Student: The target is the bacterial nucleoid-associated protein SBA6_160035: MKIPGNMQQMQQMMRQAQQMQEKLQQEIAQIKVEASAGGGMVTVKMDGQKNLLSVKIDPEVAGDVEMLQDMIVAACNEAVKKVEEETHAKMGGMLGGMGLPPGLF

The starting nanobody, numbered sequentially, is: QVQLVESGGGLVQAGGSLRLSCAASGSTFRIYAYGWYRQAPGKQRDFLAVISRKGSTYYADSVKGRFTISRDNAKNTAYLQMNSLKVEDTAVYYCAAKERGPADWSYWGQGTQVTVSS

This is the structural model for those sequences.
Amino acid sequence: MKIPGNMQQMQQMMRQAQQMQEKLQQEIAQIKVEASAGGGMVTVKMDGQKNLLSVKIDPEVAGDVEMLQDMIVAACNEAVKKVEEETHAKMGGMLGGMGLPPGLF
Amino acid sequence: QVQLVESGGGLVQAGGSLRLSCAASGSTFRIYAYGWYRQAPGKQRDFLAVISRKGSTYYADSVKGRFTISRDNAKNTAYLQMNSLKVEDTAVYYCAAKERGPADWSYWGQGTQVTVSS
Repeated sequence: MKIPGNMQQMQQMMRQAQQMQEKLQQEIAQIKVEASAGGGMVTVKMDGQKNLLSVKIDPEVAGDVEMLQDMIVAACNEAVKKVEEETHAKMGGMLGGMGLPPGLF
Repeated sequence: QVQLVESGGGLVQAGGSLRLSCAASGSTFRIYAYGWYRQAPGKQRDFLAVISRKGSTYYADSVKGRFTISRDNAKNTAYLQMNSLKVEDTAVYYCAAKERGPADWSYWGQGTQVTVSS
């Protein structure tokens, strides 16, 4: 009979976590990154869900297919890294807003 | 693995020319492409040129027609011929090299200073 406070506290924590998850998903959906390889021979744009939005290839490199293939892969991998970095930054900001020190994890 | 050493930097008058060299040592069979970058004080590192093993080249617009990248595969050396130099070309010049594969530039040299006086 003496546990209503604990249940209310747990319910508040779960509502707060749900609100945080929804806010995080909205911020991730707004992420857009740009990455290049080979000094700009290939430039890609990617969103927070890791969808490729565009690929730009400089026409001057079209005759070297092997170099072009490697640069496309490198640019895409760099874009994925940038999305992951921005996602982790937003997650860290959310956890800091809960009052948790960054070094506890 | 691979080490890159730049040379050929120095002081030159505007309108002059310099030739930079980038000597690669170690596992040089891994090198697919060479690139040149530069960094002026307080600025980000800027791309200048790239050359593939097949000899295909790509240049930044700012140096097209003035700079020429080349390579000698037998010597494991890349070159940057810089003509019609301007004071704004003053920077530390870096060589980079790329292996085949998913990563971008794999190796960087330590840089060589180029100073263009008016």

Tutor: Every structure and binding outcome here is a computer prediction rather than a measurement.

Student: Binder A33, in CDR1, has no steady target contact. How does A33P change affinity?

Tutor: Predicted affinity falls, and no reliable pose emerges. Lost contacts don't explain that; proline may strain the backbone.

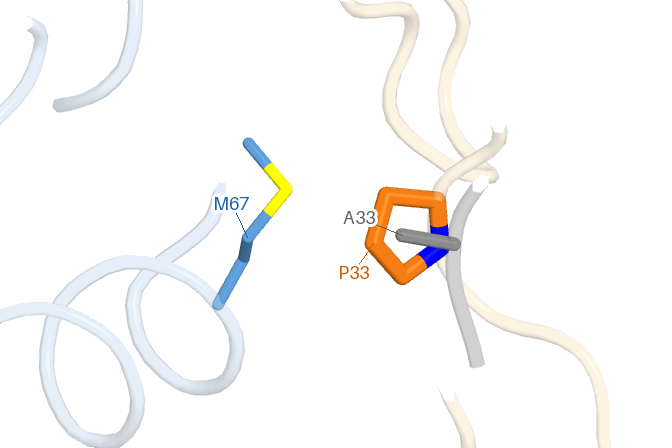
A33P beside target M67, with the old side chain gray, the new one orange and the target blue. Dashes in these pictures mark polar contacts in a single prediction; the text counts only contacts that most of the models share.

Student: Binder S52, in CDR2, hydrogen-bonds to target D64 and rests against M67. P102, in CDR3, grazes target V73, A74 and N77. Does S52K+P102W make a weaker binder?

Tutor: Yes, a weaker one is predicted, with its placement uncertain. Either larger side chain might crowd this pose.

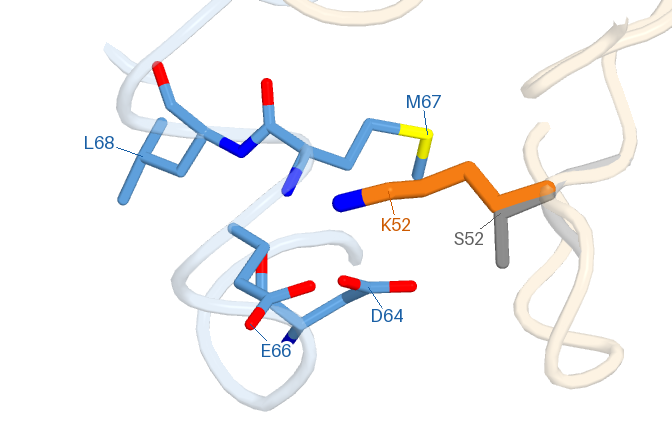
S52K laid onto the earlier pose, with target D64, E66, M67 and L68.

Student: Binder Y58, in CDR2, lies against target G40, M41, D58 and V61. Is Y58W harmful or helpful?

Tutor: Neither, the prediction suggests. Another aromatic may be tolerable, though the pose is too uncertain to assign contacts.

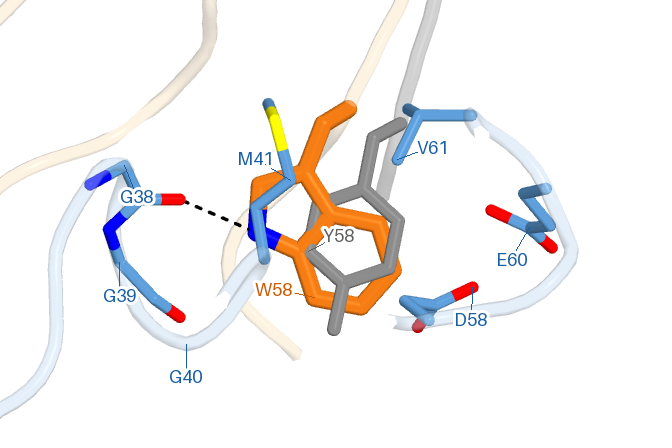
Y58W with target G40, M41, D58 and V61.

Student: Binder K98, in CDR3, sits against target D70 and M71. Does Y58W+K98M improve affinity?

Tutor: No, predicted affinity drops, without a dependable pose. Y58W alone was neutral, which points to K98M in this setting, perhaps through losing a positive charge near target D70.

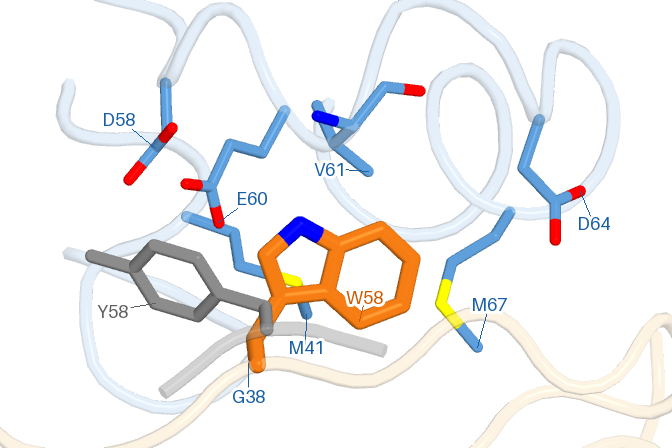
Y58W with target M41, D58, E60 and V61.

Student: Should I worry about S52H, replacing the serine that bonds to target D64?

Tutor: Yes, binding is predicted to worsen. No trustworthy pose results; with these neighbors, the ring may not fit where serine did.

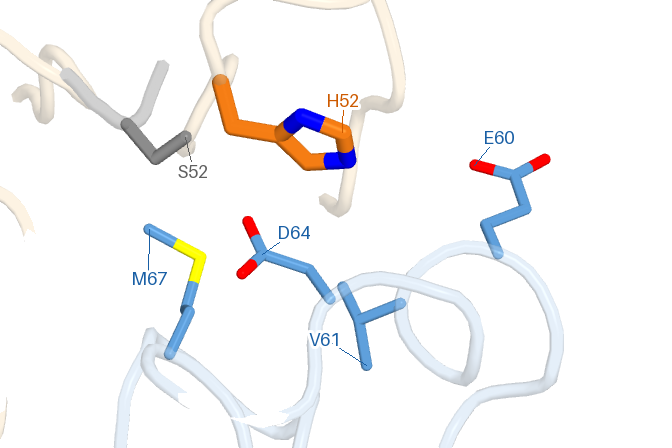
S52H with target E60, V61, D64 and M67.

Student: Binder G101, in CDR3, bonds through its backbone to target D70. Would S52T+G101S, which also replaces that serine, tighten or loosen the grip?

Tutor: Loosen it, in the model, leaving the pose unresolved. Threonine's extra methyl or the loss of glycine's flexibility could be responsible.

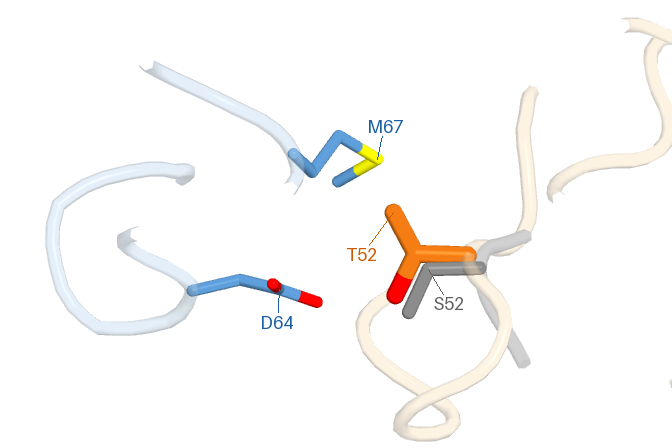
S52T laid onto the earlier pose, with target D64 and M67.

Student: What does Y58V+K98L do, changing the binder residues against target M41 and M71?

Tutor: Predicted affinity falls, with no clear pose. The pair removes a ring, a hydroxyl and a charge, and I can't separate their effects.

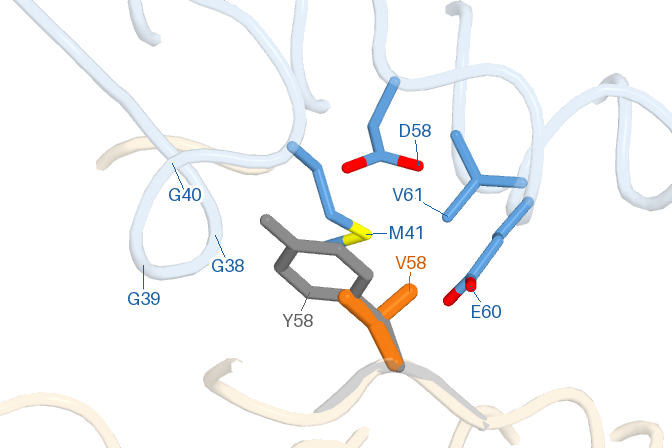
Y58V laid onto the earlier pose, with target G40, M41, D58 and V61.

Student: Binder S56, in CDR2, hydrogen-bonds to target D64, and A103, in CDR3, brushes target A74. Is S56R+A103L weaker?

Tutor: Not weaker, just about equivalent in the prediction. R56 lies against target G63 and D64 without the hydrogen bond, and L103 still only brushes A74. Binder Y32 loses its bond to target M67's backbone. Added packing may offset these losses.

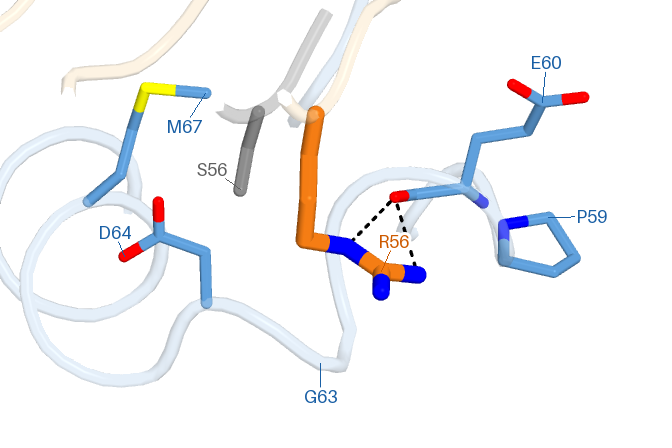
S56R with target G63, D64 and M67.

Student: Is Y58E, replacing the ring against target M41 and D58, harmful or helpful?

Tutor: Harmful, the model suggests, and it finds no convincing pose. Glutamate is plausibly repelled by the target's acidic D58 and E60.

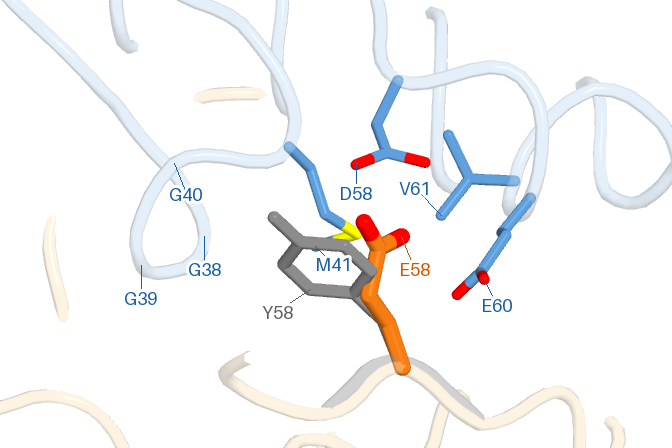
Y58E laid onto the earlier pose, with target M41, D58, E60 and V61.

Student: Does S56F+Y58S improve affinity, giving up the hydroxyl at target D64 and the ring at M41?

Tutor: No, predicted affinity is steady. F56 rests on target G63 and D64, while S58 hydrogen-bonds to target D58. So the ring at binder 58 seems dispensable in this pairing.

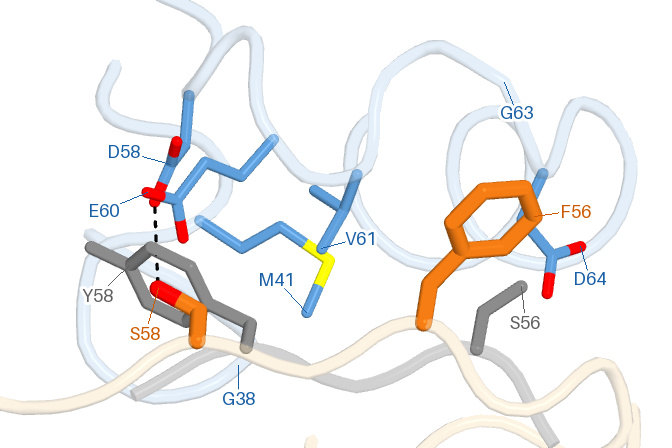
S56F+Y58S with target M41, D58, G63 and D64.

Student: Binder Y32, in CDR1, lies against target M67 and bonds to its backbone and to D64. S52 also bonds to target D64, and K98 meets D70 and M71. Should I worry about Y32F+S52H+K98M?

Tutor: No, predicted binding improves greatly, and this variant becomes the reference. The pose shifts: F32 settles against target D70 and M71, M98 against M71, and H52 against E66 and M67, with a hydrogen bond to D70. Binder K54 forms a salt bridge to target E66 as R100 loses its own, and G101's backbone bonds to target N77.

S52H hurt alone and K98M hurt alongside Y58W, so the benefit seems to depend on context. Perhaps the shift gives histidine room while two nonpolar side chains cover target M71. Y32F is untested alone, so no single edit earns the credit.

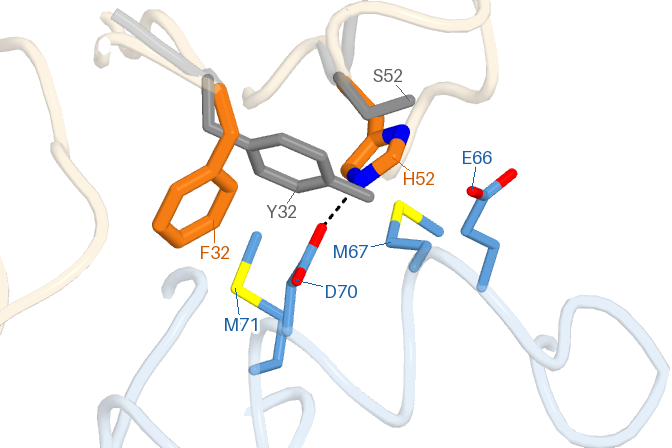
Y32F and S52H, with the old binder laid onto the new pose, near target E66, M67, D70 and M71.

Student: Binder A103 now skims target N77 and E78. Would A103G tighten or loosen the grip?

Tutor: Tighten it, by the prediction, so the reference gains A103G. Glycine itself makes only glancing contact, but binder D104 gains a hydrogen bond to target G38's backbone. A more flexible loop may let that neighbor reach.

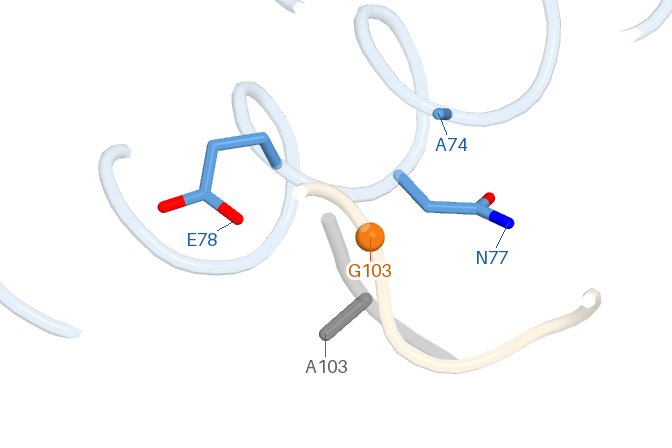
A103G with target A74, N77 and E78.

Student: Here binder Y58 touches target M41, E60 and V61 and hydrogen-bonds to D58. What does Y58W do in this reference?

Tutor: Predicted affinity holds steady, so tyrosine stays. Tryptophan extends to target G39 and G40, and binder W105 reaches target G38, but the bond to D58 disappears. The trade looks even.

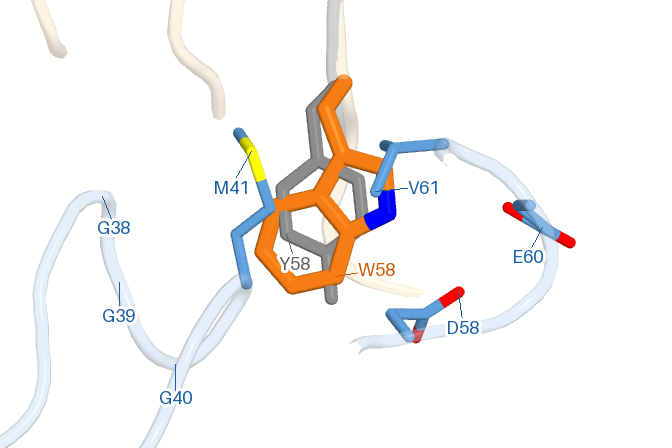
Y58W with target G39, G40, M41, D58 and V61.

Student: Binder H52 bonds to target D70, K54 in CDR2 pairs with E66, and M98 covers M71. Is H52S+K54R+M98R weaker?

Tutor: Yes, far weaker in the model, with no credible pose. Losing histidine's contacts and putting a charge against target M71 are both plausible causes. K54R keeps its charge, but can't be judged separately.

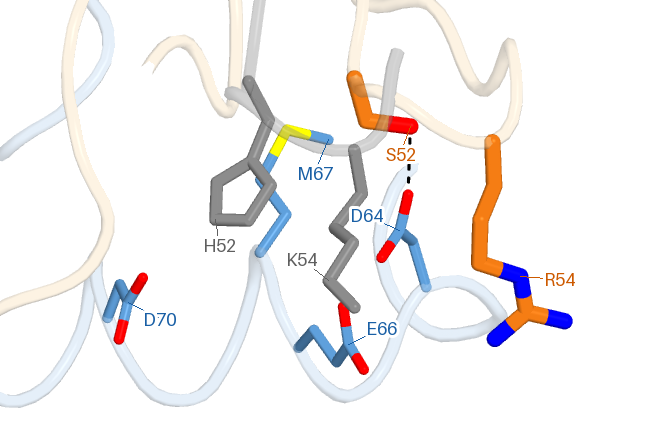
H52S and K54R with target D64, E66, M67 and D70.

Student: Binder R53, in CDR2, only grazes target E66 and D70, and P102 grazes N77, E78 and K81. Is R53H+P102R harmful or helpful?

Tutor: Helpful, the prediction suggests, and both edits join the reference. H53 remains marginal. R102's backbone bonds to target N77, replacing G101's bond, and binder M98 gains contact with target A37. Removing proline frees a backbone NH and may let the loop settle, though neither edit is isolated.

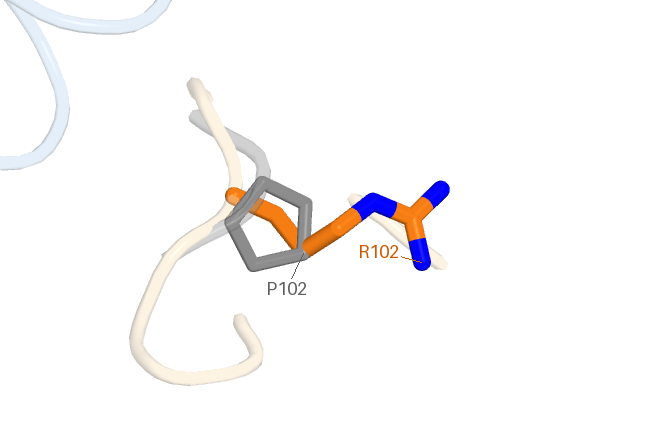
P102R, with no target residue close enough to be drawn.

Student: Binder V50, in CDR2, lightly touches target G38, M41 and M71, while H52 lies against E66 and M67 and bonds to D70. Does V50I+H52I improve affinity?

Tutor: No, predicted affinity drops sharply, and the pose becomes uncertain. Isoleucine's side chain cannot hydrogen-bond to target D70, a likely cost, though crowding at binder 50 could contribute.

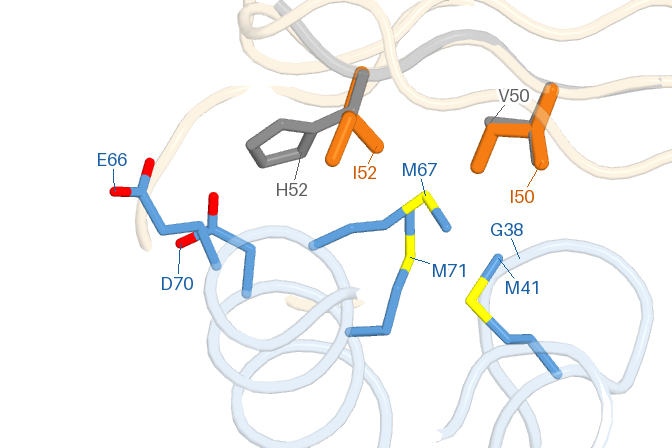
V50I+H52I laid onto the earlier pose, with target M41, E66, M67, D70 and M71.

Student: Which design is best overall?

Tutor: The one carrying Y32F+S52H+R53H+K98M+P102R+A103G, with a confidently modelled interface and far better predicted binding than the start: QVQLVESGGGLVQAGGSLRLSCAASGSTFRIFAYGWYRQAPGKQRDFLAVIHHKGSTYYADSVKGRFTISRDNAKNTAYLQMNSLKVEDTAVYYCAAMERGRGDWSYWGQGTQVTVSS

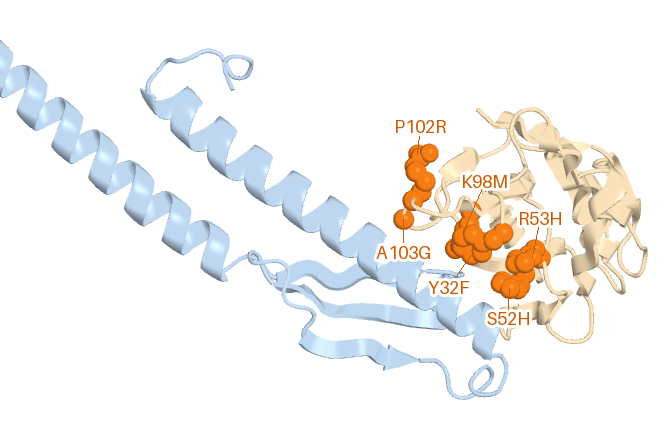
The final complex, target pale blue and binder pale orange, with side chains that differ from the start as orange spheres.

Student: What does this target want from a binder?

Tutor: The predictions favor nonpolar cover for the methionines on its helix, with polar partners for the surrounding acids. Binder F32 and M98 cover target M71, while H52 lies against M67 and bonds to D70; these three edits succeed as a set. Binder K54, R100 and framework K64 form salt bridges to target E66, D70 and E60 respectively, and S56 bonds to target D64.

Beside that helix, binder framework F47 rests on target G38 and G39. Binder 58, against target M41 and D58, accepts tyrosine or tryptophan. In CDR3, the predictions favor glycine at 103, with the backbones of R102 and D104 bonding to target N77 and E78.

They disfavor proline at binder 33, glutamate at 58 and, once the pose has shifted, combinations that remove H52 or put a charge at 98. Extra bulk at 56, 58 or 103 brings no predicted gain in the variants tried.